The target is a copper-binding protein from Sphingobium, and the sequence used here may be just one domain of it. The site spans loops, strands and a short helical stretch, and it is rich in methionine.

Target sequence: MSGDMKGMPGMTGMDKKAPAAKTGHGVGVITAIDPQTAKLTIQHGPMPAVGWPAMTMAFKANPPTLLRGLQVGQRIGFDVMTHGMAAEITAVRPQ

The binder is a nanobody, which starts as: QVQLAESGGGLVQAGGSLRLSCAASGRSFRILAMGWFRQAPGKERDFVAGILVFLGEIYYADSVKGRFTITRDNYKNTLYLQMDSLKPEDTAVYYCKGLFMDKTTGEASFVWGQGTLVTVSS

Co-folded model of the target and the binder:
């Protein structure tokens, strides 16, 4: 924890740009897809790594091409990346 | 459905203190996360501090660590930001943001408040 990054000049920009990023993994059923906003609404199970109970929530997909081939009613596994209180889907897998 | 109301902003001298409040109101909701963001003139809206309720974790931007303290009153559904040792660079509009789940439907969404202005003079 007290490694090289703590003492290195020039690392302040990296430290200041991001609150601690978290990754989460979930499984759920797609309840809506909005291609114009690149959003996927998922009724998903608990995602403890990011502090979410089972719920239904809309997520922006980044990149938007992750929406390709998805259908309402489909069960998927998915990954999210959170930064502060922002969250985006970063991966989608068939279940 | 859930509404956020910030208060407590104002003008304060450098070295001074302010306490911001953000009250969440609505029917049949659960708080999953709440936090503070700020937007200085001509800049992007930046994260300041937040609490993840289920994890019990509190996070601060590096620029405010040791000076700002986030707390929450579960009974009042109110988030506070105690700002001490204020500097002119803390001047910004401060926004409350929350993640709320409807207890009846299980649907969750983010909500922003309207903002409260903090001005720190030299």
């Amino acid at each position: 924890m007290s490694g090289d990054m703590k003492g290195m000049p020039g690392m302040t920009g990296m430290d200041k740009k991001a609150p601690a990023a978290k990754t989460g993994h979930g499984v759920g059923v797609i309840t809506a897809i909005d291609p114009q906003t690149a959003k996927l609404t998922i009724q998903h199970g608990p995602m403890p790594a990011v502090g979410w109970p089972a719920m239904t929530m809309a997520f922006k997909a980044n990149p938007p091409t992750l929406l390709r081939g998805l259908q309402v009613g489909q069960r998927i596994g998915f990954d999210v990346m959170t930064h502060g209180m922002a969250a985006e889907i970063t991966a989608v897998r068939p279940q | 459905q859930v509404q956020l109301a910030e208060s407590g902003g104002g003008l304060v001298q450098a070295g001074g203190s302010l306490r911001l409040s953000c009250a969440a109101s609505g029917r049949s909701f659960r708080i999953l996360a709440m936090g503070w963001f700020r937007q200085a003139p001509g800049k992007e809206r930046d994260f300041v501090a937040g609490i993840l309720v289920f994890l019990g974790e509190i996070y601060y931007a590096d620029s405010v660590k040791g000076r700002f303290t986030i707390t929450r009153d579960n009974y009042k559904n109110t988030l506070y930001l105690q700002m001490d040792s204020l500097k002119p660079e803390d001047t910004a509009v401060y926004y409350c943001k929350g993640l709320f789940m409807d207890k009846t439907t299980g649907e969750a969404s983010f909500v922003w408040g309207q903002g409260t202005l903090v001005t720190v003079s030299s």

Every structure and binding effect described here is predicted by computer, and none has been measured at the bench. Residues are numbered sequentially along each chain, without an antibody numbering scheme.

At the start, the nanobody's CDR3 loop covers the target's Trp52, Met55, Met57 and Met85 and pairs with the backbone of its Thr56. CDR2 meets target Lys22, Val50, Gly51 and Pro53, while CDR1 and the framework add mostly nonpolar contacts.

## Phenylalanine at 99

Q: What happens on mutating the binder's leucine 99 to phenylalanine?

A: The mutant is inferior to the starting design by the score, so leucine stays. In CDR3, Leu99 rests against target Trp52 and Met57. The ring keeps those contacts and adds target Met55, but binder Ala108 loses touch with Met57. The extra bulk may disturb the neighboring packing.

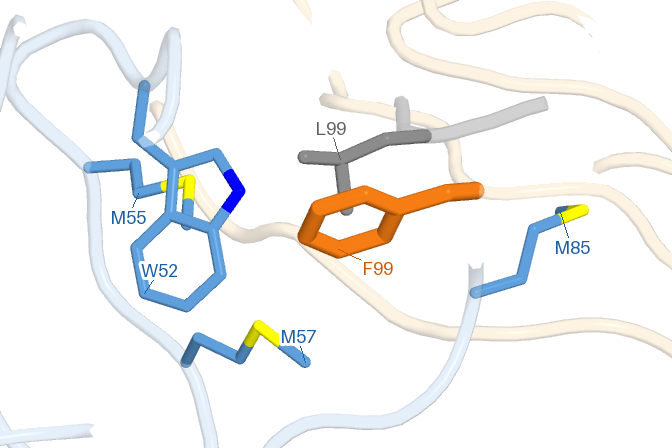
Leucine 99 to phenylalanine, with the old side chain in gray, the new one in orange, and target Trp52, Met55, Met57 and Met85 in blue. In every panel, a dashed line is a polar contact in that particular model; the text follows the consensus of the predictions, so the two can differ.

## Valine at 55

Q: How does changing leucine 55 to valine, in CDR2, turn out?

A: By the score it is inferior, and the starting design stands. Leucine reaches target Val50 and Gly51, whereas the shorter valine meets only Gly51, and the binder shifts position. Lost reach or valine's branching close to the backbone could be responsible.

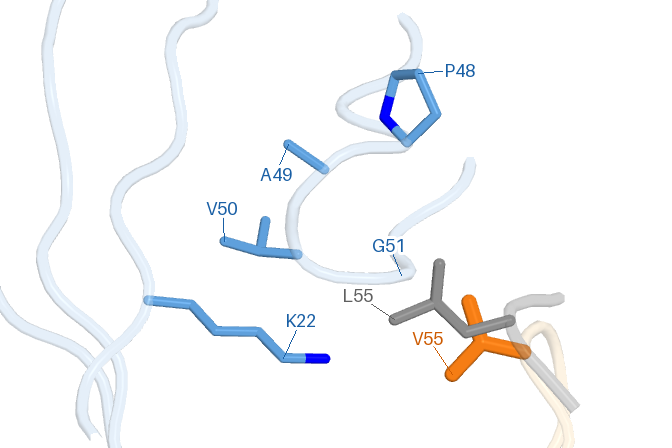
Leucine 55 to valine, beside target Lys22 and Pro48 through Gly51.

## Serine at 55

Q: What about leucine 55 to serine?

A: This mutant is about level with the starting design and is not kept. Serine has no lasting contact with the target, but the binder moves and its Tyr59 picks up target Gly84. Since serine gives up more contact than valine, lost packing alone cannot explain valine's result. The rearrangement may compensate here.

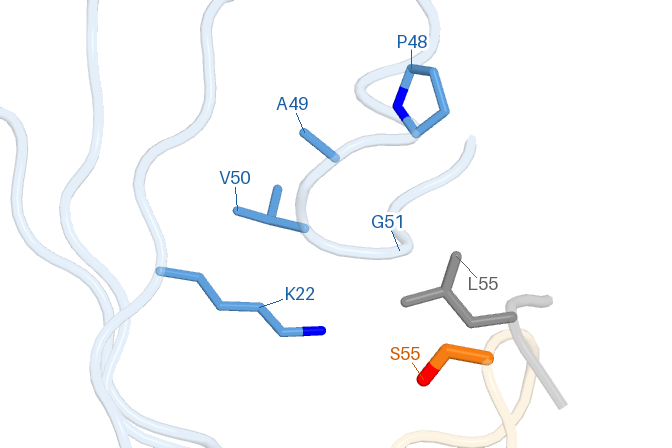
Leucine 55 to serine, with target Lys22, Val50 and Gly51.

## Isoleucine at 52

Q: Does mutating the binder's leucine 52 to isoleucine matter?

A: The score is essentially unchanged, and leucine remains. This CDR2 residue trades packing against target Lys22 for glancing contact with target Val50, Gly51 and Gly84. The two side chains are the same size and similarly greasy, and neither shape seems preferred.

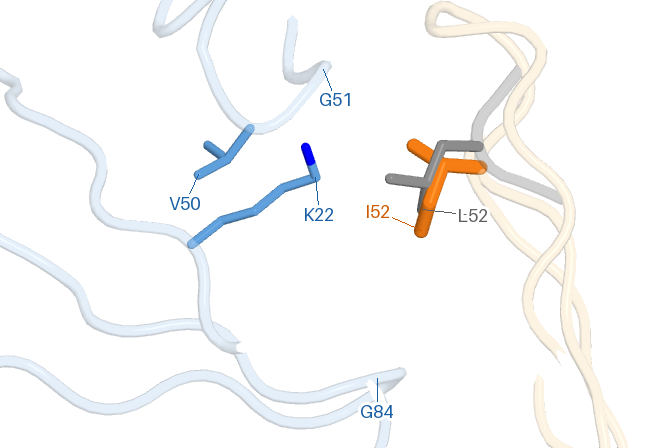
Leucine 52 to isoleucine, among target Lys22, Val50, Gly51 and Gly84.

## Tyrosine at 57

Q: What comes of changing glutamate 57 to tyrosine, also in CDR2?

A: It roughly ties with the starting design, which stays in place. Glutamate forms a salt bridge with target Lys22, while tyrosine leans against that lysine in a shifted pose. Lysine offers both a charged tip and a hydrocarbon stem, so one kind of contact may stand in for the other.

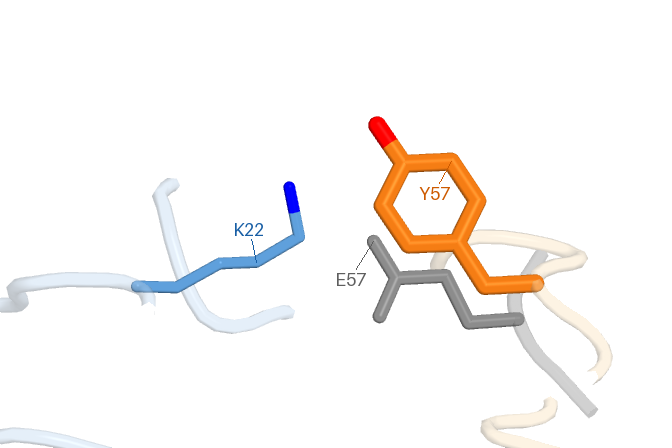
Glutamate 57 to tyrosine, next to target Lys22.

## Serine at 54

Q: How does the binder respond to mutating phenylalanine 54 to serine?

A: The mutant is superior by the score and becomes the best design so far. The CDR2 phenylalanine lies against target Gly51 and Pro53. Serine gives up Pro53, stays against Gly51 and hydrogen bonds to its backbone. The binder also resettles, bringing its Phe47 to target Ala18. Glycine leaves its backbone accessible, which plausibly suits a small polar partner.

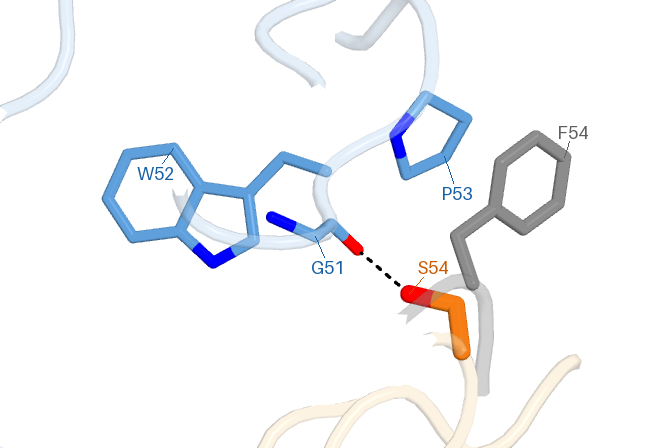
Phenylalanine 54 to serine, alongside target Gly51, Trp52 and Pro53.

## Tyrosine at 110

Q: With Ser54 carried forward, what does phenylalanine 110 to tyrosine do in CDR3?

A: The result is far inferior by the score, and the mutation is dropped. Phe110 sits against target Met57 and Met85. With tyrosine, the binder cannot be placed reliably on the target, so its new contacts are unknown. One possibility is that the added hydroxyl finds neither room nor a hydrogen bond partner among the methionines.

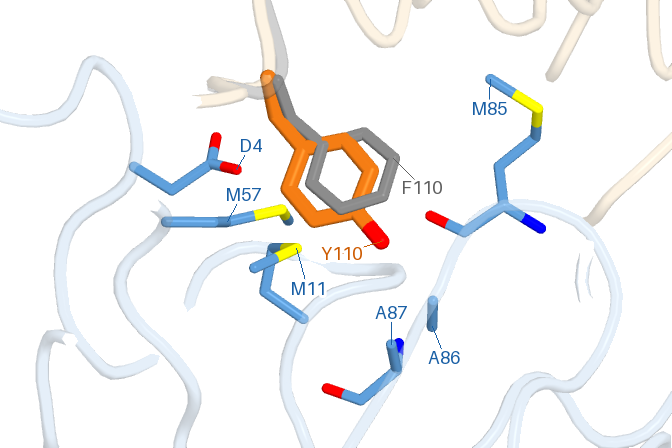
Phenylalanine 110 to tyrosine, overlaid on the earlier design's pose, near target Met57, Met85 and Ala86.

## Arginine at 97

Q: What is the effect of changing lysine 97 to arginine, in CDR3?

A: The score hardly moves, so lysine is retained. Both residues touch target Met85 and hydrogen bond to its backbone. As the pose adjusts, binder Phe110 gains target Ala86 and binder Phe47 loses target Ala18. Either long, positively charged side chain appears able to do this job.

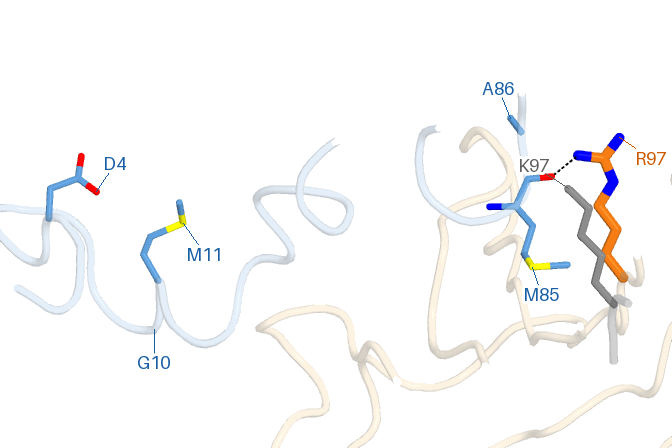
Lysine 97 to arginine, with target Asp4, Met11, Met85 and Ala86.

## Serine at 110

Q: How does mutating the binder's phenylalanine 110 to serine compare?

A: It is inferior by the score to the best design so far and is set aside. Serine holds neither target Met57 nor Met85. The binder moves, and although its Leu52 gains target Gly84, its Lys97 loses the hydrogen bond to Met85. Together with tyrosine, this suggests that the position needs nonpolar bulk without a polar tip.

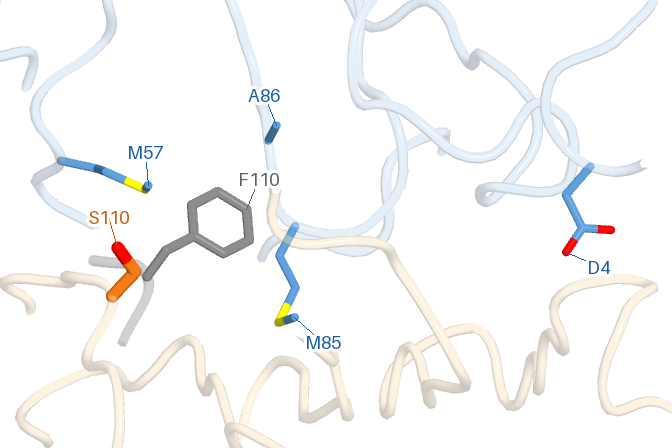
Phenylalanine 110 to serine, shown with target Met57, Met85 and Ala86.

## Glutamate at 34

Q: In CDR1, what follows from changing methionine 34 to glutamate?

A: The two designs are comparable by the score, and methionine stays. Either residue only grazes target Met85, though the pose changes and binder Phe47 leaves target Ala18. Such a marginal role at the interface may be why a new charge makes little difference.

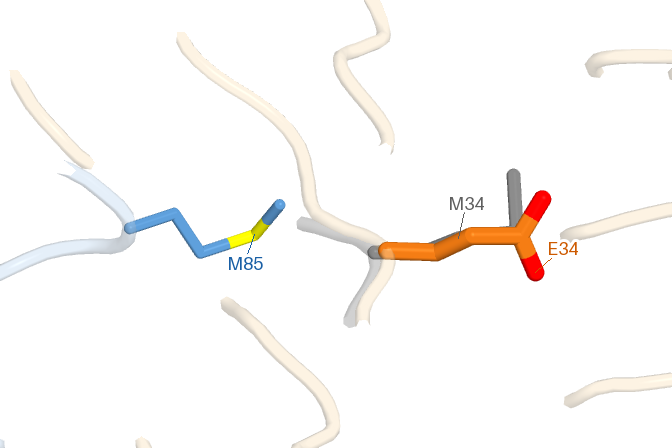
Methionine 34 to glutamate, near target Met85.

## Valine at 55, beside Ser54

Q: What does leucine 55 to valine do now that its CDR2 neighbor is serine?

A: Once again the mutant is inferior by the score, and leucine is kept. Here Leu55 contacts target Lys22, Val50 and Gly51, while valine merely brushes Gly51. The binder shifts, and its Met101 loses target Met55. Valine falls short in both settings while serine was tolerated earlier, so its branched shape may fit this loop poorly.

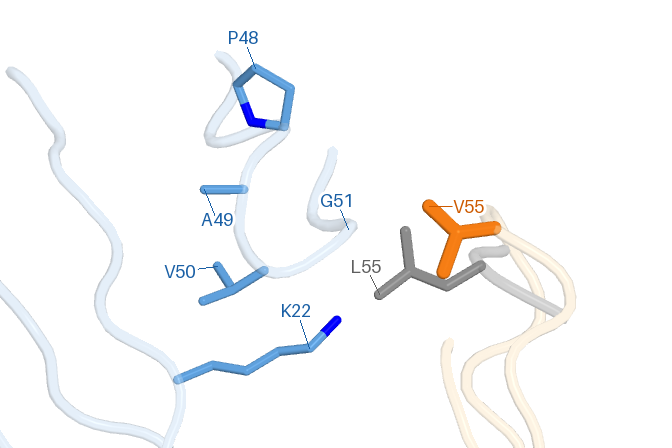
Leucine 55 to valine, with target Lys22, Pro48, Ala49, Val50 and Gly51.

## Valine at 59

Q: Where does changing tyrosine 59 to valine, in CDR2, leave the design?

A: By the score this mutant is superior, making it the best design so far. Tyr59 hydrogen bonds to target Lys22 in the starting design, but by now it rests on target Pro19 instead. Valine keeps that contact as the binder repositions. A compact nonpolar group is a reasonable partner for proline, but the contacts alone do not explain the gain.

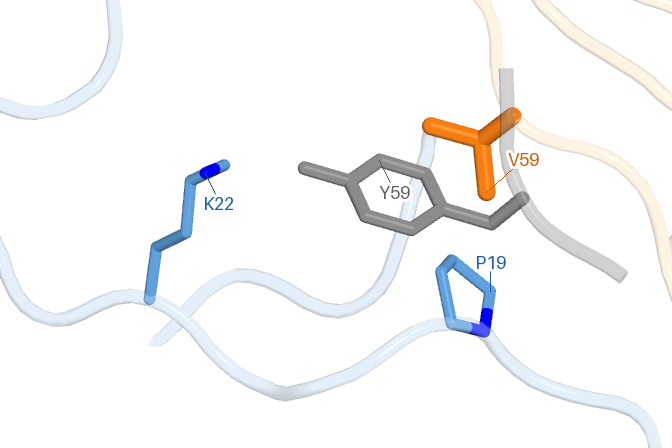
Tyrosine 59 to valine, beside target Pro19 and Lys22.

## Glutamate at 33

Q: On top of Ser54 and Val59, what does alanine 33 to glutamate do in CDR1?

A: It proves superior by the score and joins the best design so far. Alanine touches target Met85, whereas glutamate forms a hydrogen bond with target Trp52. Although tryptophan is largely nonpolar, its ring NH can donate a hydrogen bond to a carboxylate. Supplying an acceptor long enough to reach may be what helps.

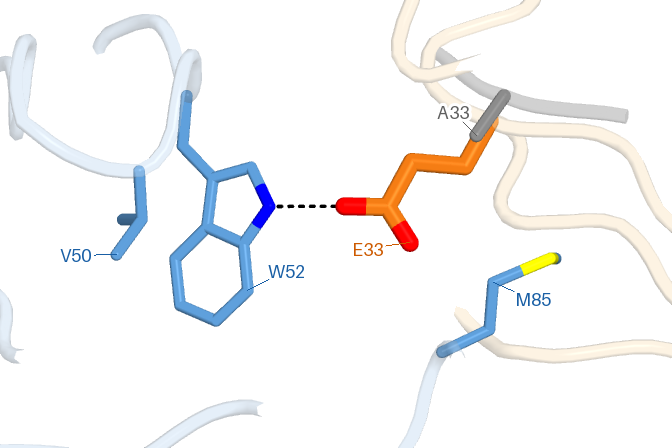
Alanine 33 to glutamate, among target Val50, Trp52 and Met85.

## Alanine at 35

Q: With Glu33 in place, how does glycine 35 to alanine fare in the same loop?

A: The score rates it inferior, so glycine remains. Glycine scarcely reaches target Met85, and alanine's methyl group presses against it. Binder Glu33 also gains contact with Met85, but framework Phe47 loses it. The methyl may displace an existing aromatic contact, so added packing at one position need not help the whole interface.

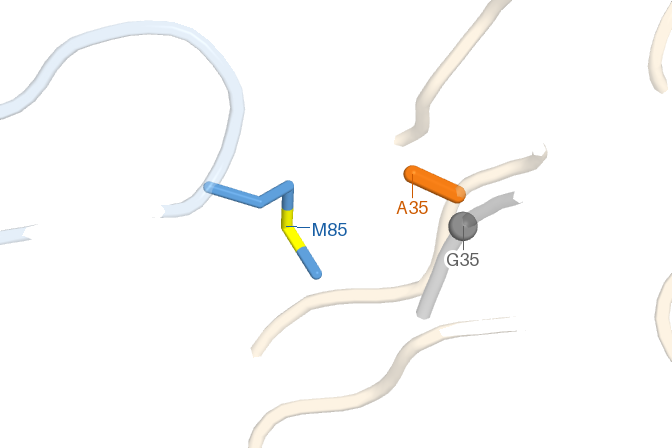
Glycine 35 to alanine, next to target Met85.

## Aspartate at 106

Q: What happens with glycine 106 to aspartate, in CDR3?

A: The mutant is on a par with the best design so far and is not adopted. The backbone hydrogen bond with target Thr56 survives, though binder Phe110 loses target Met57. A bond between backbones needs no particular side chain, which probably accounts for the tolerance.

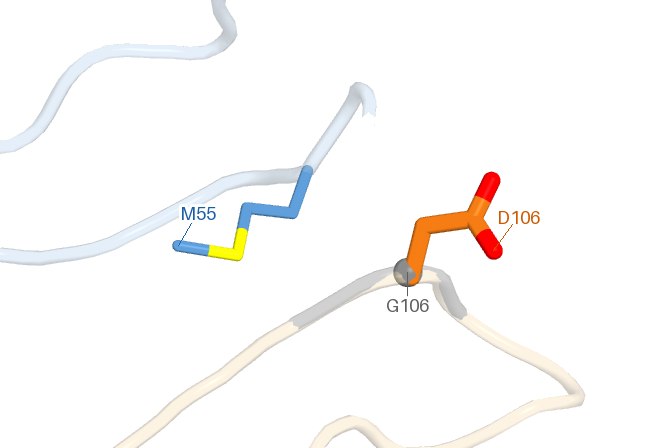
Glycine 106 to aspartate, near target Met55.

## Lysine at 30

Q: How does changing arginine 30 to lysine, in CDR1, play out?

A: There is no real difference by the score, and arginine stays. Arg30 lies against target Pro53, while lysine finds no consistent partner in the shifted pose. That contact therefore seems to contribute little.

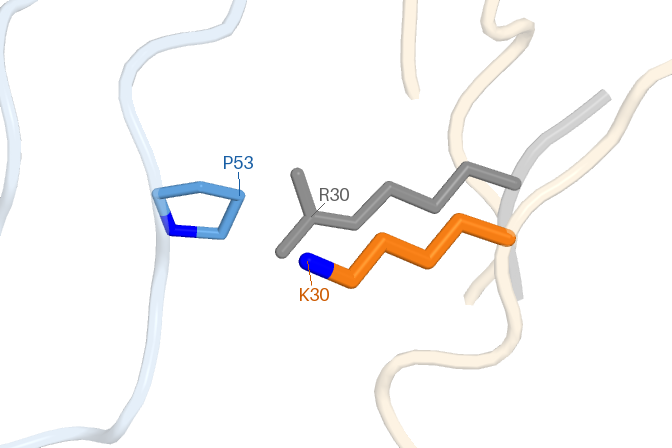
Arginine 30 to lysine, beside target Pro53.

## The resulting design

The best design overall combines phenylalanine 54 to serine, tyrosine 59 to valine and alanine 33 to glutamate. It is far superior to the starting design by the score, and its interface is predicted with confidence.

Final sequence: QVQLAESGGGLVQAGGSLRLSCAASGRSFRILEMGWFRQAPGKERDFVAGILVSLGEIVYADSVKGRFTITRDNYKNTLYLQMDSLKPEDTAVYYCKGLFMDKTTGEASFVWGQGTLVTVSS

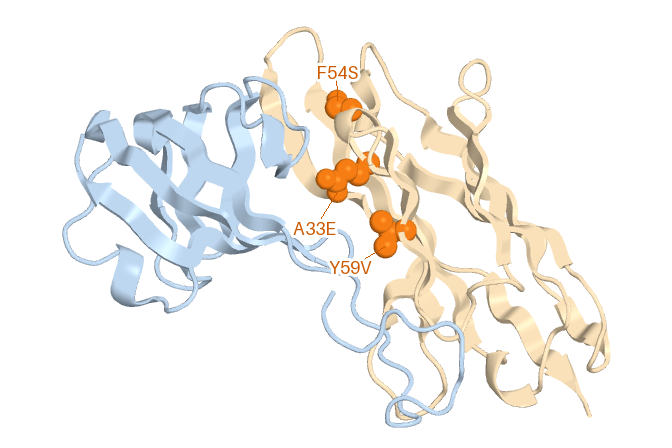
The whole final complex, with the target in pale blue, the binder in pale orange and side chains that differ from the start as orange spheres.

## What this target wants

The predictions favor a nonpolar core against the target's methionines. Binder Phe110 covers target Met57 and Met85, binder Leu99 covers target Trp52 and Met57, and framework Phe37 and Phe47 also meet Met85. Hydrogen bonds accompany this core, from the backbones of binder Gly106 and Ala108 to target Thr56, and from lysine or arginine at binder position 97 to the backbone of target Met85.

Around the core, the predictions favor binder side chains matched to their partners: glutamate at 33 to bond with target Trp52, serine at 54 for the backbone of target Gly51, and compact valine at 59 against target Pro19. Leucine suits binder position 55, and positions 30, 34, 52, 57 and 106 tolerate the replacements tried without benefiting from them.

The binder changes that the predictions advise against are phenylalanine at 99, alanine at 35, valine at 55, and serine or, above all, tyrosine at 110.